Student: The site on this FaeA-like family protein from Salmonella enterica is mostly loops, with valines, prolines and glycines set among charged residues. How does a nanobody grip such small nonpolar groups while accommodating the charges and exposed backbone around them?

The target sequence is: MTSEQADIRRPEAGNIVAFMRTRVAAEGPVVFRSREIADATGLTIYQVHFWLMSLRTAGVVEKVNAGRGRPGVWVLK

The starting nanobody is: EVQLLESGGGEVQPGGSLRLSCAASGSNAGVIYMSWYRQAPGKQREWVSTIYADGRTNYAESVKGRFTISRDNAKNTLYLQMSSLRAEDTAVYYCARAVLLDPNSDDVRRYWGQGTLVTVKP

Predicted structure:
Amino acid sequence: MTSEQADIRRPEAGNIVAFMRTRVAAEGPVVFRSREIADATGLTIYQVHFWLMSLRTAGVVEKVNAGRGRPGVWVLK
Amino acid sequence: EVQLLESGGGEVQPGGSLRLSCAASGSNAGVIYMSWYRQAPGKQREWVSTIYADGRTNYAESVKGRFTISRDNAKNTLYLQMSSLRAEDTAVYYCARAVLLDPNSDDVRRYWGQGTLVTVKP
């Protein structure tokens, strides 16, 4: 894995962002959890966590809850 | 317990303006975002606008350029400035707030106000 993992042009990261943007446009504001993203994108929970952390570093998403090892609650920035 | 109280609804002519307010009781700790929704008779409740804790705003396409969401954190109050009102804007308007009750949990709760009626006369 390289430092480019946060680039939303990568297929996995792009799919996550596209899902999140589509949901917000259709339903208004929501919070997202890794399981629902995994279900929607076909990625594993591990892949979703990895790409969400990369997108967070890039400023594309925000994790709104604290706590190491707890299920993340995410919002699109 | 958080209570949300909307005000500012009423009757207005087409092209007119109204400002809705939503006063929240209690702490604003843990607020993720605050939103306006509306529900016209016989229709599903639809999203109107959102302001996030960091101040970002977002709007449904049908209201972009006509409605402005804002907040006053000192007064714990959410606003919706509506202008260029049309008949299709007639609805009960609800404010909503999403809150993370414990920062170390994933327990997000959504709270709703009782609504304020906006009627745009034909």

Tutor: Each mutant probes that problem against the parent sequence, meaning the best design so far. All structures and binding outcomes here are computed by a prediction model, not measured. Numbering is sequential along each chain, with no antibody scheme.

Student: What happens with Y52F and N58L in the binder's CDR2, plus A98F in CDR3?

Tutor: The mutant ranks lower. In the parent, Y52 grazes target V24 and P29, N58 grazes V24, and A98 has no steady contact. All three become more hydrophobic, but the model cannot place the mutant reliably, so the contacts do not reveal the cause.

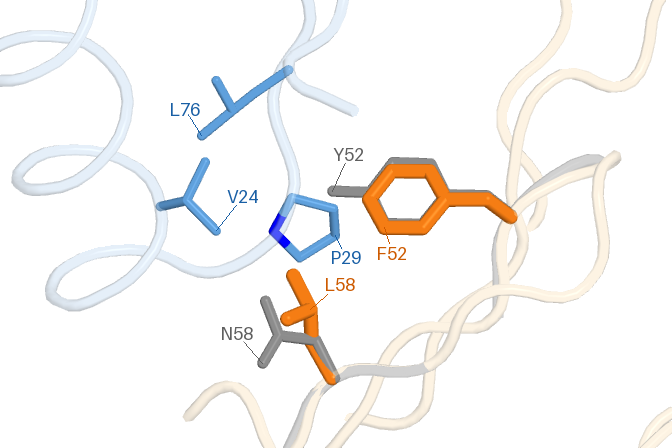
Y52F and N58L are overlaid on the parent's pose near target V24, P29 and L76, with old side chains gray, new ones orange and target residues blue. These views use one predicted model apiece and draw its polar contacts as dashes; the description keeps to bonds found in a majority of the models.

Student: And P103T, N104Y and D106G, all in CDR3?

Tutor: The calculation disfavors them. The parent's P103 forms a backbone-to-backbone hydrogen bond with target A66, and N104 skims A66, G67 and R70. Binder D106 makes a backbone hydrogen bond to target R33 and rests against P71. No dependable complex emerges for the mutant, perhaps because losing proline and adding glycine loosens the loop.

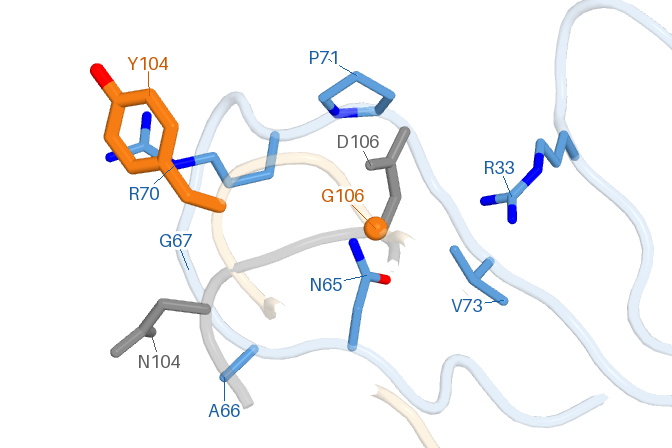
D106G and N104Y are shown with target R33, A66, G67, R70 and P71.

Student: What does N58L do alone?

Tutor: It ranks about level with the parent. Leucine still only brushes target V24, and now P29 too, while binder Y52 settles against P29. Position 58 seems too peripheral for this swap to matter.

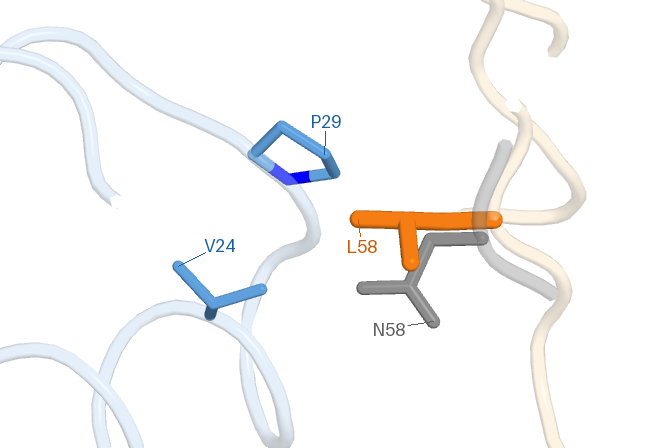
N58L is shown beside target V24 and P29.

Student: How about N28S in CDR1 with A53S and D54S in CDR2?

Tutor: This is expected to be a weaker binder. Binder positions 28 and 53 have no steady target contact before or after. D54S removes a negative charge near target E62, which should ease repulsion, and the serine makes no lasting contact. The contacts do not explain the loss.

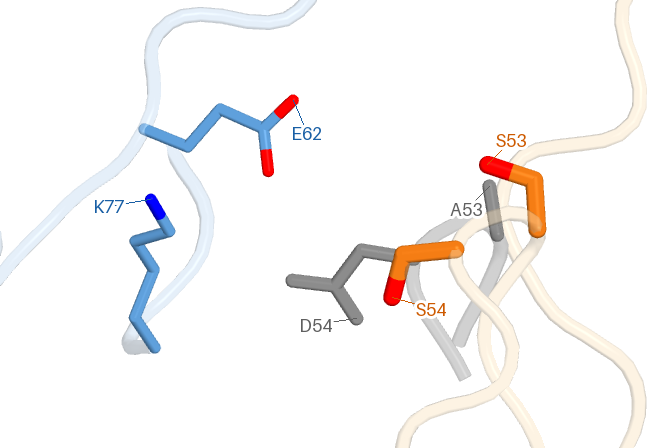
D54S and A53S appear with target E62 and K77.

Student: What about Y52V and N58W with L100H in CDR3?

Tutor: By the model, that mutant is far less likely to bind. The parent's L100 lies against target N65, whereas Y52 and N58 touch the target only lightly. A polar ring may suit position 100 poorly, but with three mutations and no reliable placement, that is a guess.

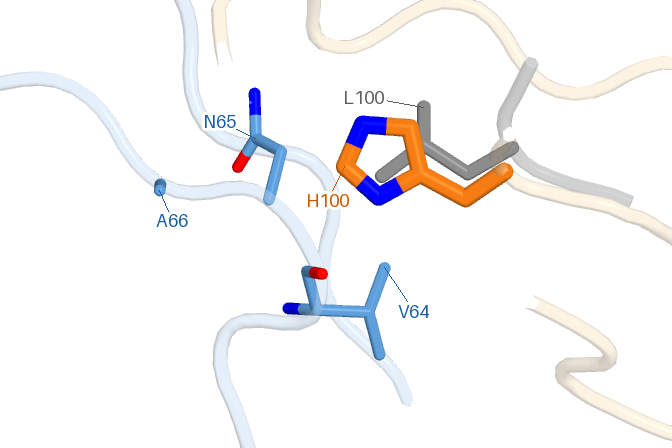
L100H is overlaid on the parent's pose near target V64, N65 and A66.

Student: And S35R, at the end of CDR1?

Tutor: It ranks far lower. The small serine just reaches target P29, and with arginine the model finds no convincing arrangement. A long, charged side chain probably lacks room beside that nonpolar ring.

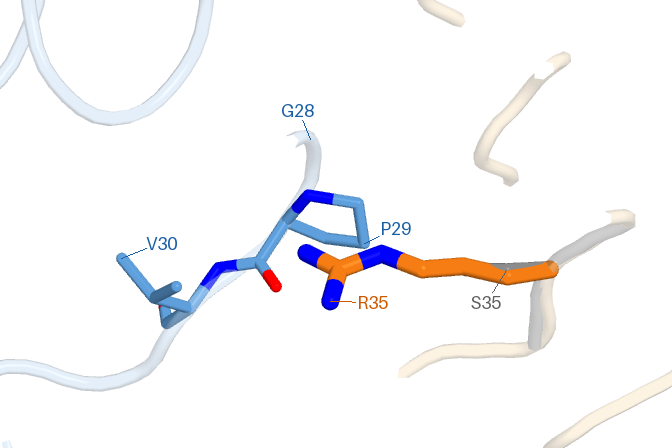
S35R is overlaid on the parent's pose beside target G28, P29 and V30.

Student: How does N104Q in CDR3 fare?

Tutor: The calculation has no real preference. Asparagine skims the target loop, while the longer glutamine rests on A66, and binder W47 gains contact with target E27. Added contact need not mean stronger predicted binding.

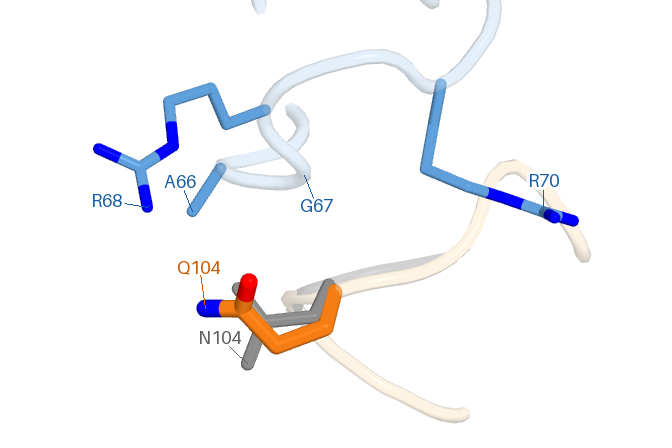
N104Q is shown with target A66, G67, R68 and R70.

Student: What about R110V, further along CDR3?

Tutor: Predicted binding is essentially unchanged. Arginine only grazes target P29 and valine has no steady contact, so this charge appears dispensable. The starting design remains the parent sequence.

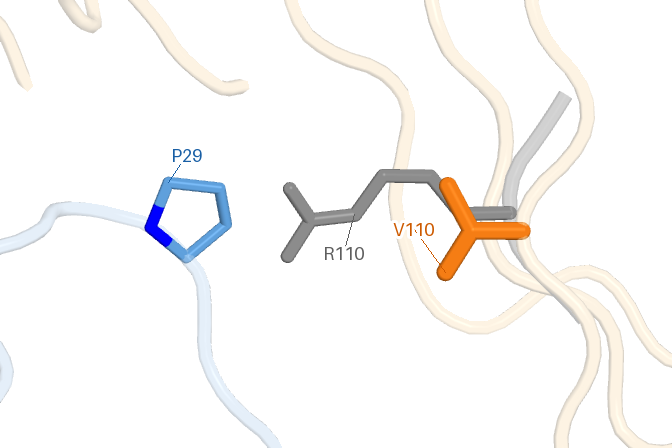
R110V is shown with target P29.

Student: What does Y33L in CDR1 do?

Tutor: It is expected to give a much stronger binder, and it becomes the parent sequence. Tyrosine lies against target P29 and V30 and hydrogen-bonds to the P29 backbone. Leucine gives up that bond but touches P29, V30 and V31. New packing also appears between binder Y52 and target P29, binder L100 and target V64, and binder D106 and target R33. The smaller, branched side chain plausibly fits this nonpolar stretch better and lets the whole binding face sit closer.

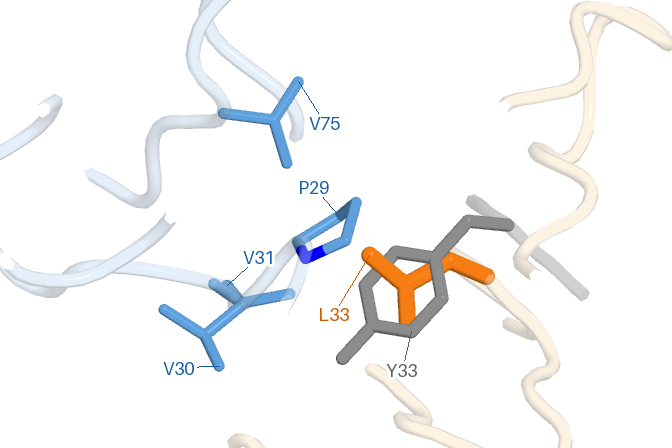
Y33L is shown among target P29, V30, V31 and V75.

Student: With L33 in place, what about I32V, N58Y and A98T, one in each CDR?

Tutor: That combination is disfavored. Like isoleucine, V32 touches target V31 and V64. Y58 and T98 turn glancing contacts into packing on target P29 and V31, respectively. Binder Y52 also reaches target V75, and binder R56 forms a salt bridge with target E62. However, L33 loses target V31. That loss may outweigh the gains, though no single mutation can be blamed.

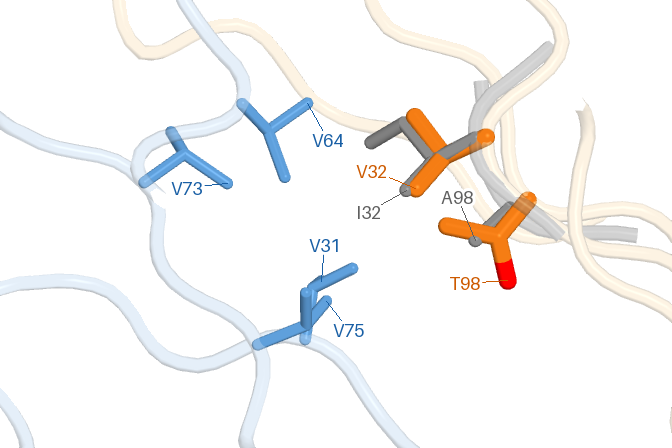
I32V and A98T are shown with target V31, V64, V73 and V75.

Student: And P103F in CDR3?

Tutor: By the model, it is about as likely to bind as the parent. Phenylalanine adds packing against target N65 and A66 and keeps the backbone hydrogen bond with A66. The main chain may matter more here than the side chain. P103 stays.

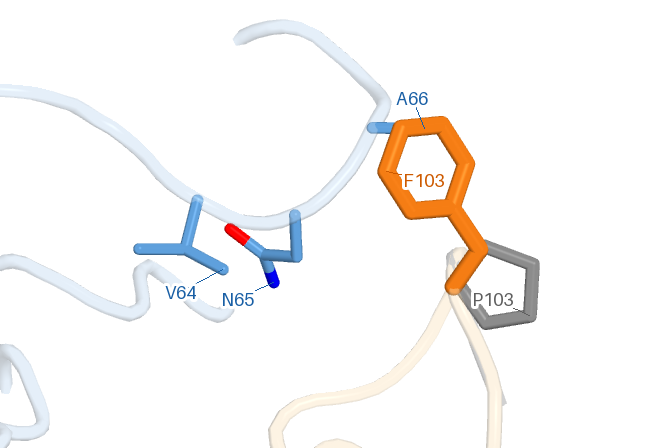
P103F is shown beside target V64, N65 and A66.

Student: What about Y52F alone?

Tutor: The ranking hardly moves. Either ring rests against target P29, suggesting that the hydroxyl contributes little. The parent keeps Y52.

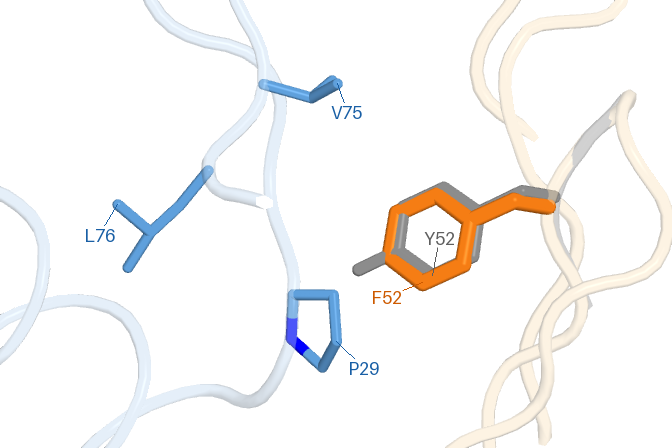
Y52F appears with target P29, V75 and L76.

Student: How does N58L fare in this parent sequence?

Tutor: Again it is neither favored nor disfavored, and it is not kept. Both side chains merely brush target P29, so leucine probably buries little extra surface.

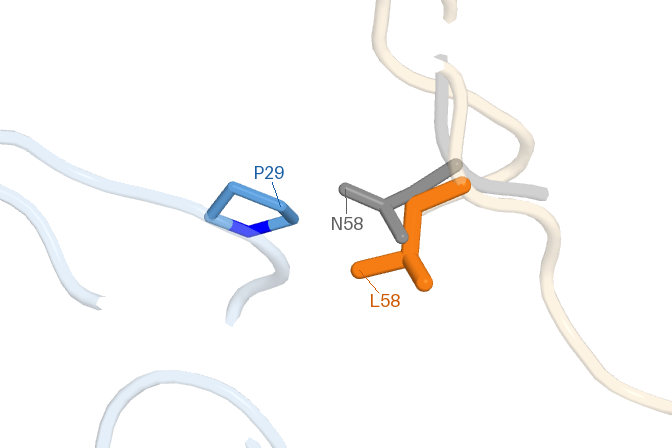
N58L is shown with target P29.

Student: What happens with L100Y in CDR3?

Tutor: A much weaker binder is expected. Leucine lies against target V64 and N65, but tyrosine retains only N65. A new salt bridge between binder R56 and target E62 does not compensate. Position 100 seems to need an aliphatic side chain that fits against the valine, which would also agree with the mutant containing L100H.

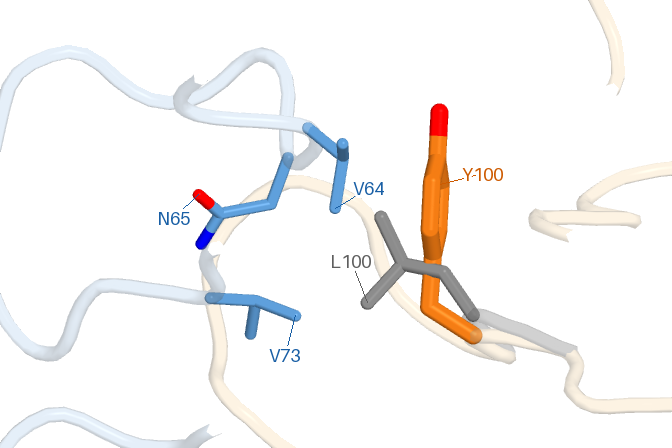
L100Y is shown with target V64, N65 and V73.

Student: And I32V, Y52L and D106P together?

Tutor: They rank far lower. In the parent, I32 covers target V31 and V64, and Y52 meets P29. Binder D106 lies against target R33 and P71, with a backbone hydrogen bond to R33. Proline restricts the backbone and has no amide hydrogen, so it could disturb this part of CDR3. The mutant has no trustworthy placement, though, and the other mutations may contribute.

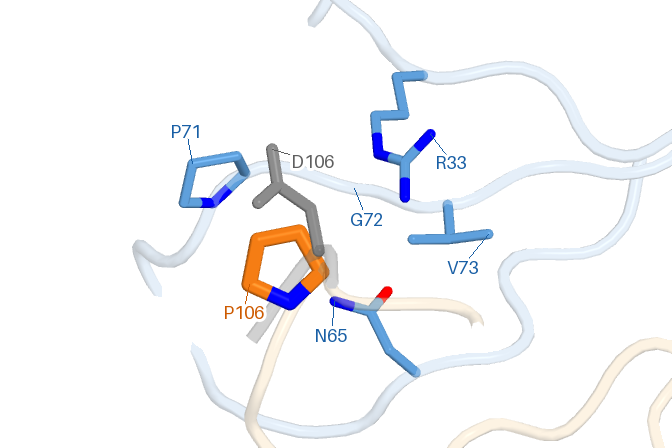
D106P is shown with target R33, N65, P71 and V73.

Student: What about D54K in CDR2 with S105L and V108W in CDR3?

Tutor: The calculation strongly disfavors this mutant. K54 replaces a like-charge pairing with a salt bridge to target E62, L105 keeps the backbone hydrogen bond to target N65, and binder Y52 gains target V75. But where V108 fits against target V31 and V73, tryptophan leans on V31 and R33, losing both V73 and a backbone hydrogen bond to R33. Its bulk is a plausible cause, although it is not tested alone.

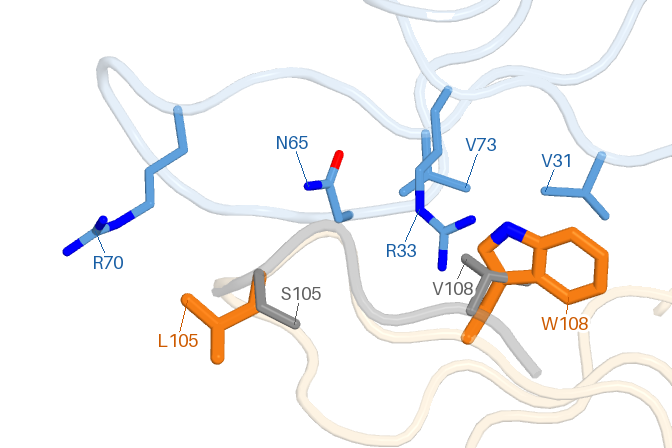
V108W and S105L are shown with target V31, R33, N65 and V73.

Student: How do T57I and N58L in CDR2 fare with A98F in CDR3?

Tutor: This mutant ranks higher, and all three mutations are kept. Position 57 has no steady contact either way, and position 58 still only skims target P29. Where alanine just reaches target V31, F98 presses against V30 and V31. The ring may fill space over those valines, but its effect is not isolated. A98F also occurs in a lower-ranking mutant that retains Y33, so its value may depend on its neighbors.

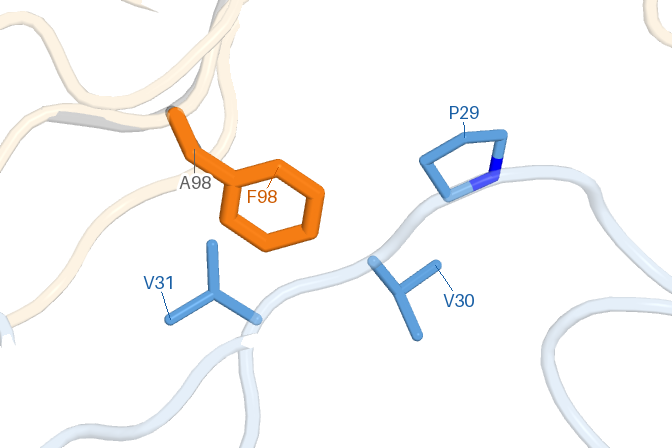
A98F is shown beside target P29, V30 and V31.

Student: Which design is best overall?

Tutor: The one carrying Y33L, T57I, N58L and A98F. It is expected to be a much stronger binder than the start, and its interface is predicted with confidence.

Its sequence is: EVQLLESGGGEVQPGGSLRLSCAASGSNAGVILMSWYRQAPGKQREWVSTIYADGRILYAESVKGRFTISRDNAKNTLYLQMSSLRAEDTAVYYCARFVLLDPNSDDVRRYWGQGTLVTVKP

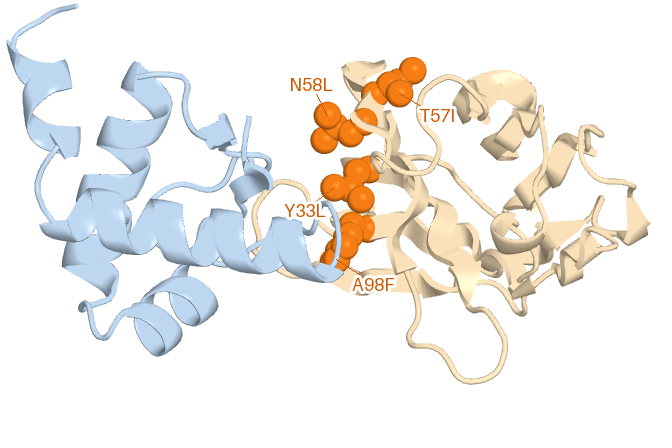
The whole final complex shows the target in pale blue and the binder in pale orange, with side chains that differ from the start as orange spheres.

Student: So what does this target want from a binder?

Tutor: The predictions favor closely fitted nonpolar side chains over its proline and valines. Binder W47, T50 and an aromatic residue at 52 gather around target P29. Leucine at 33 spans target P29 and V31, and alongside it F98 covers V30 and V31. Branched aliphatic residues complete the patch: I32 on target V31 and V64, L100 on V64 and N65, and V108 on V31 and V73.

Around that patch, the favored design makes backbone hydrogen bonds from binder P103 and S105 to target A66 and N65, respectively, and rests D106 on target R33 and P71. Binder Y37 hydrogen-bonds to the backbone of target E27, and binder R56 pairs with target E62.

The predictions disfavor arginine at 35 and tyrosine at 100 and, less certainly because they come with other mutations, tryptophan at 108 and glycine or proline at 106. They also favor preserving the fit against the valines over gaining a salt bridge at its expense.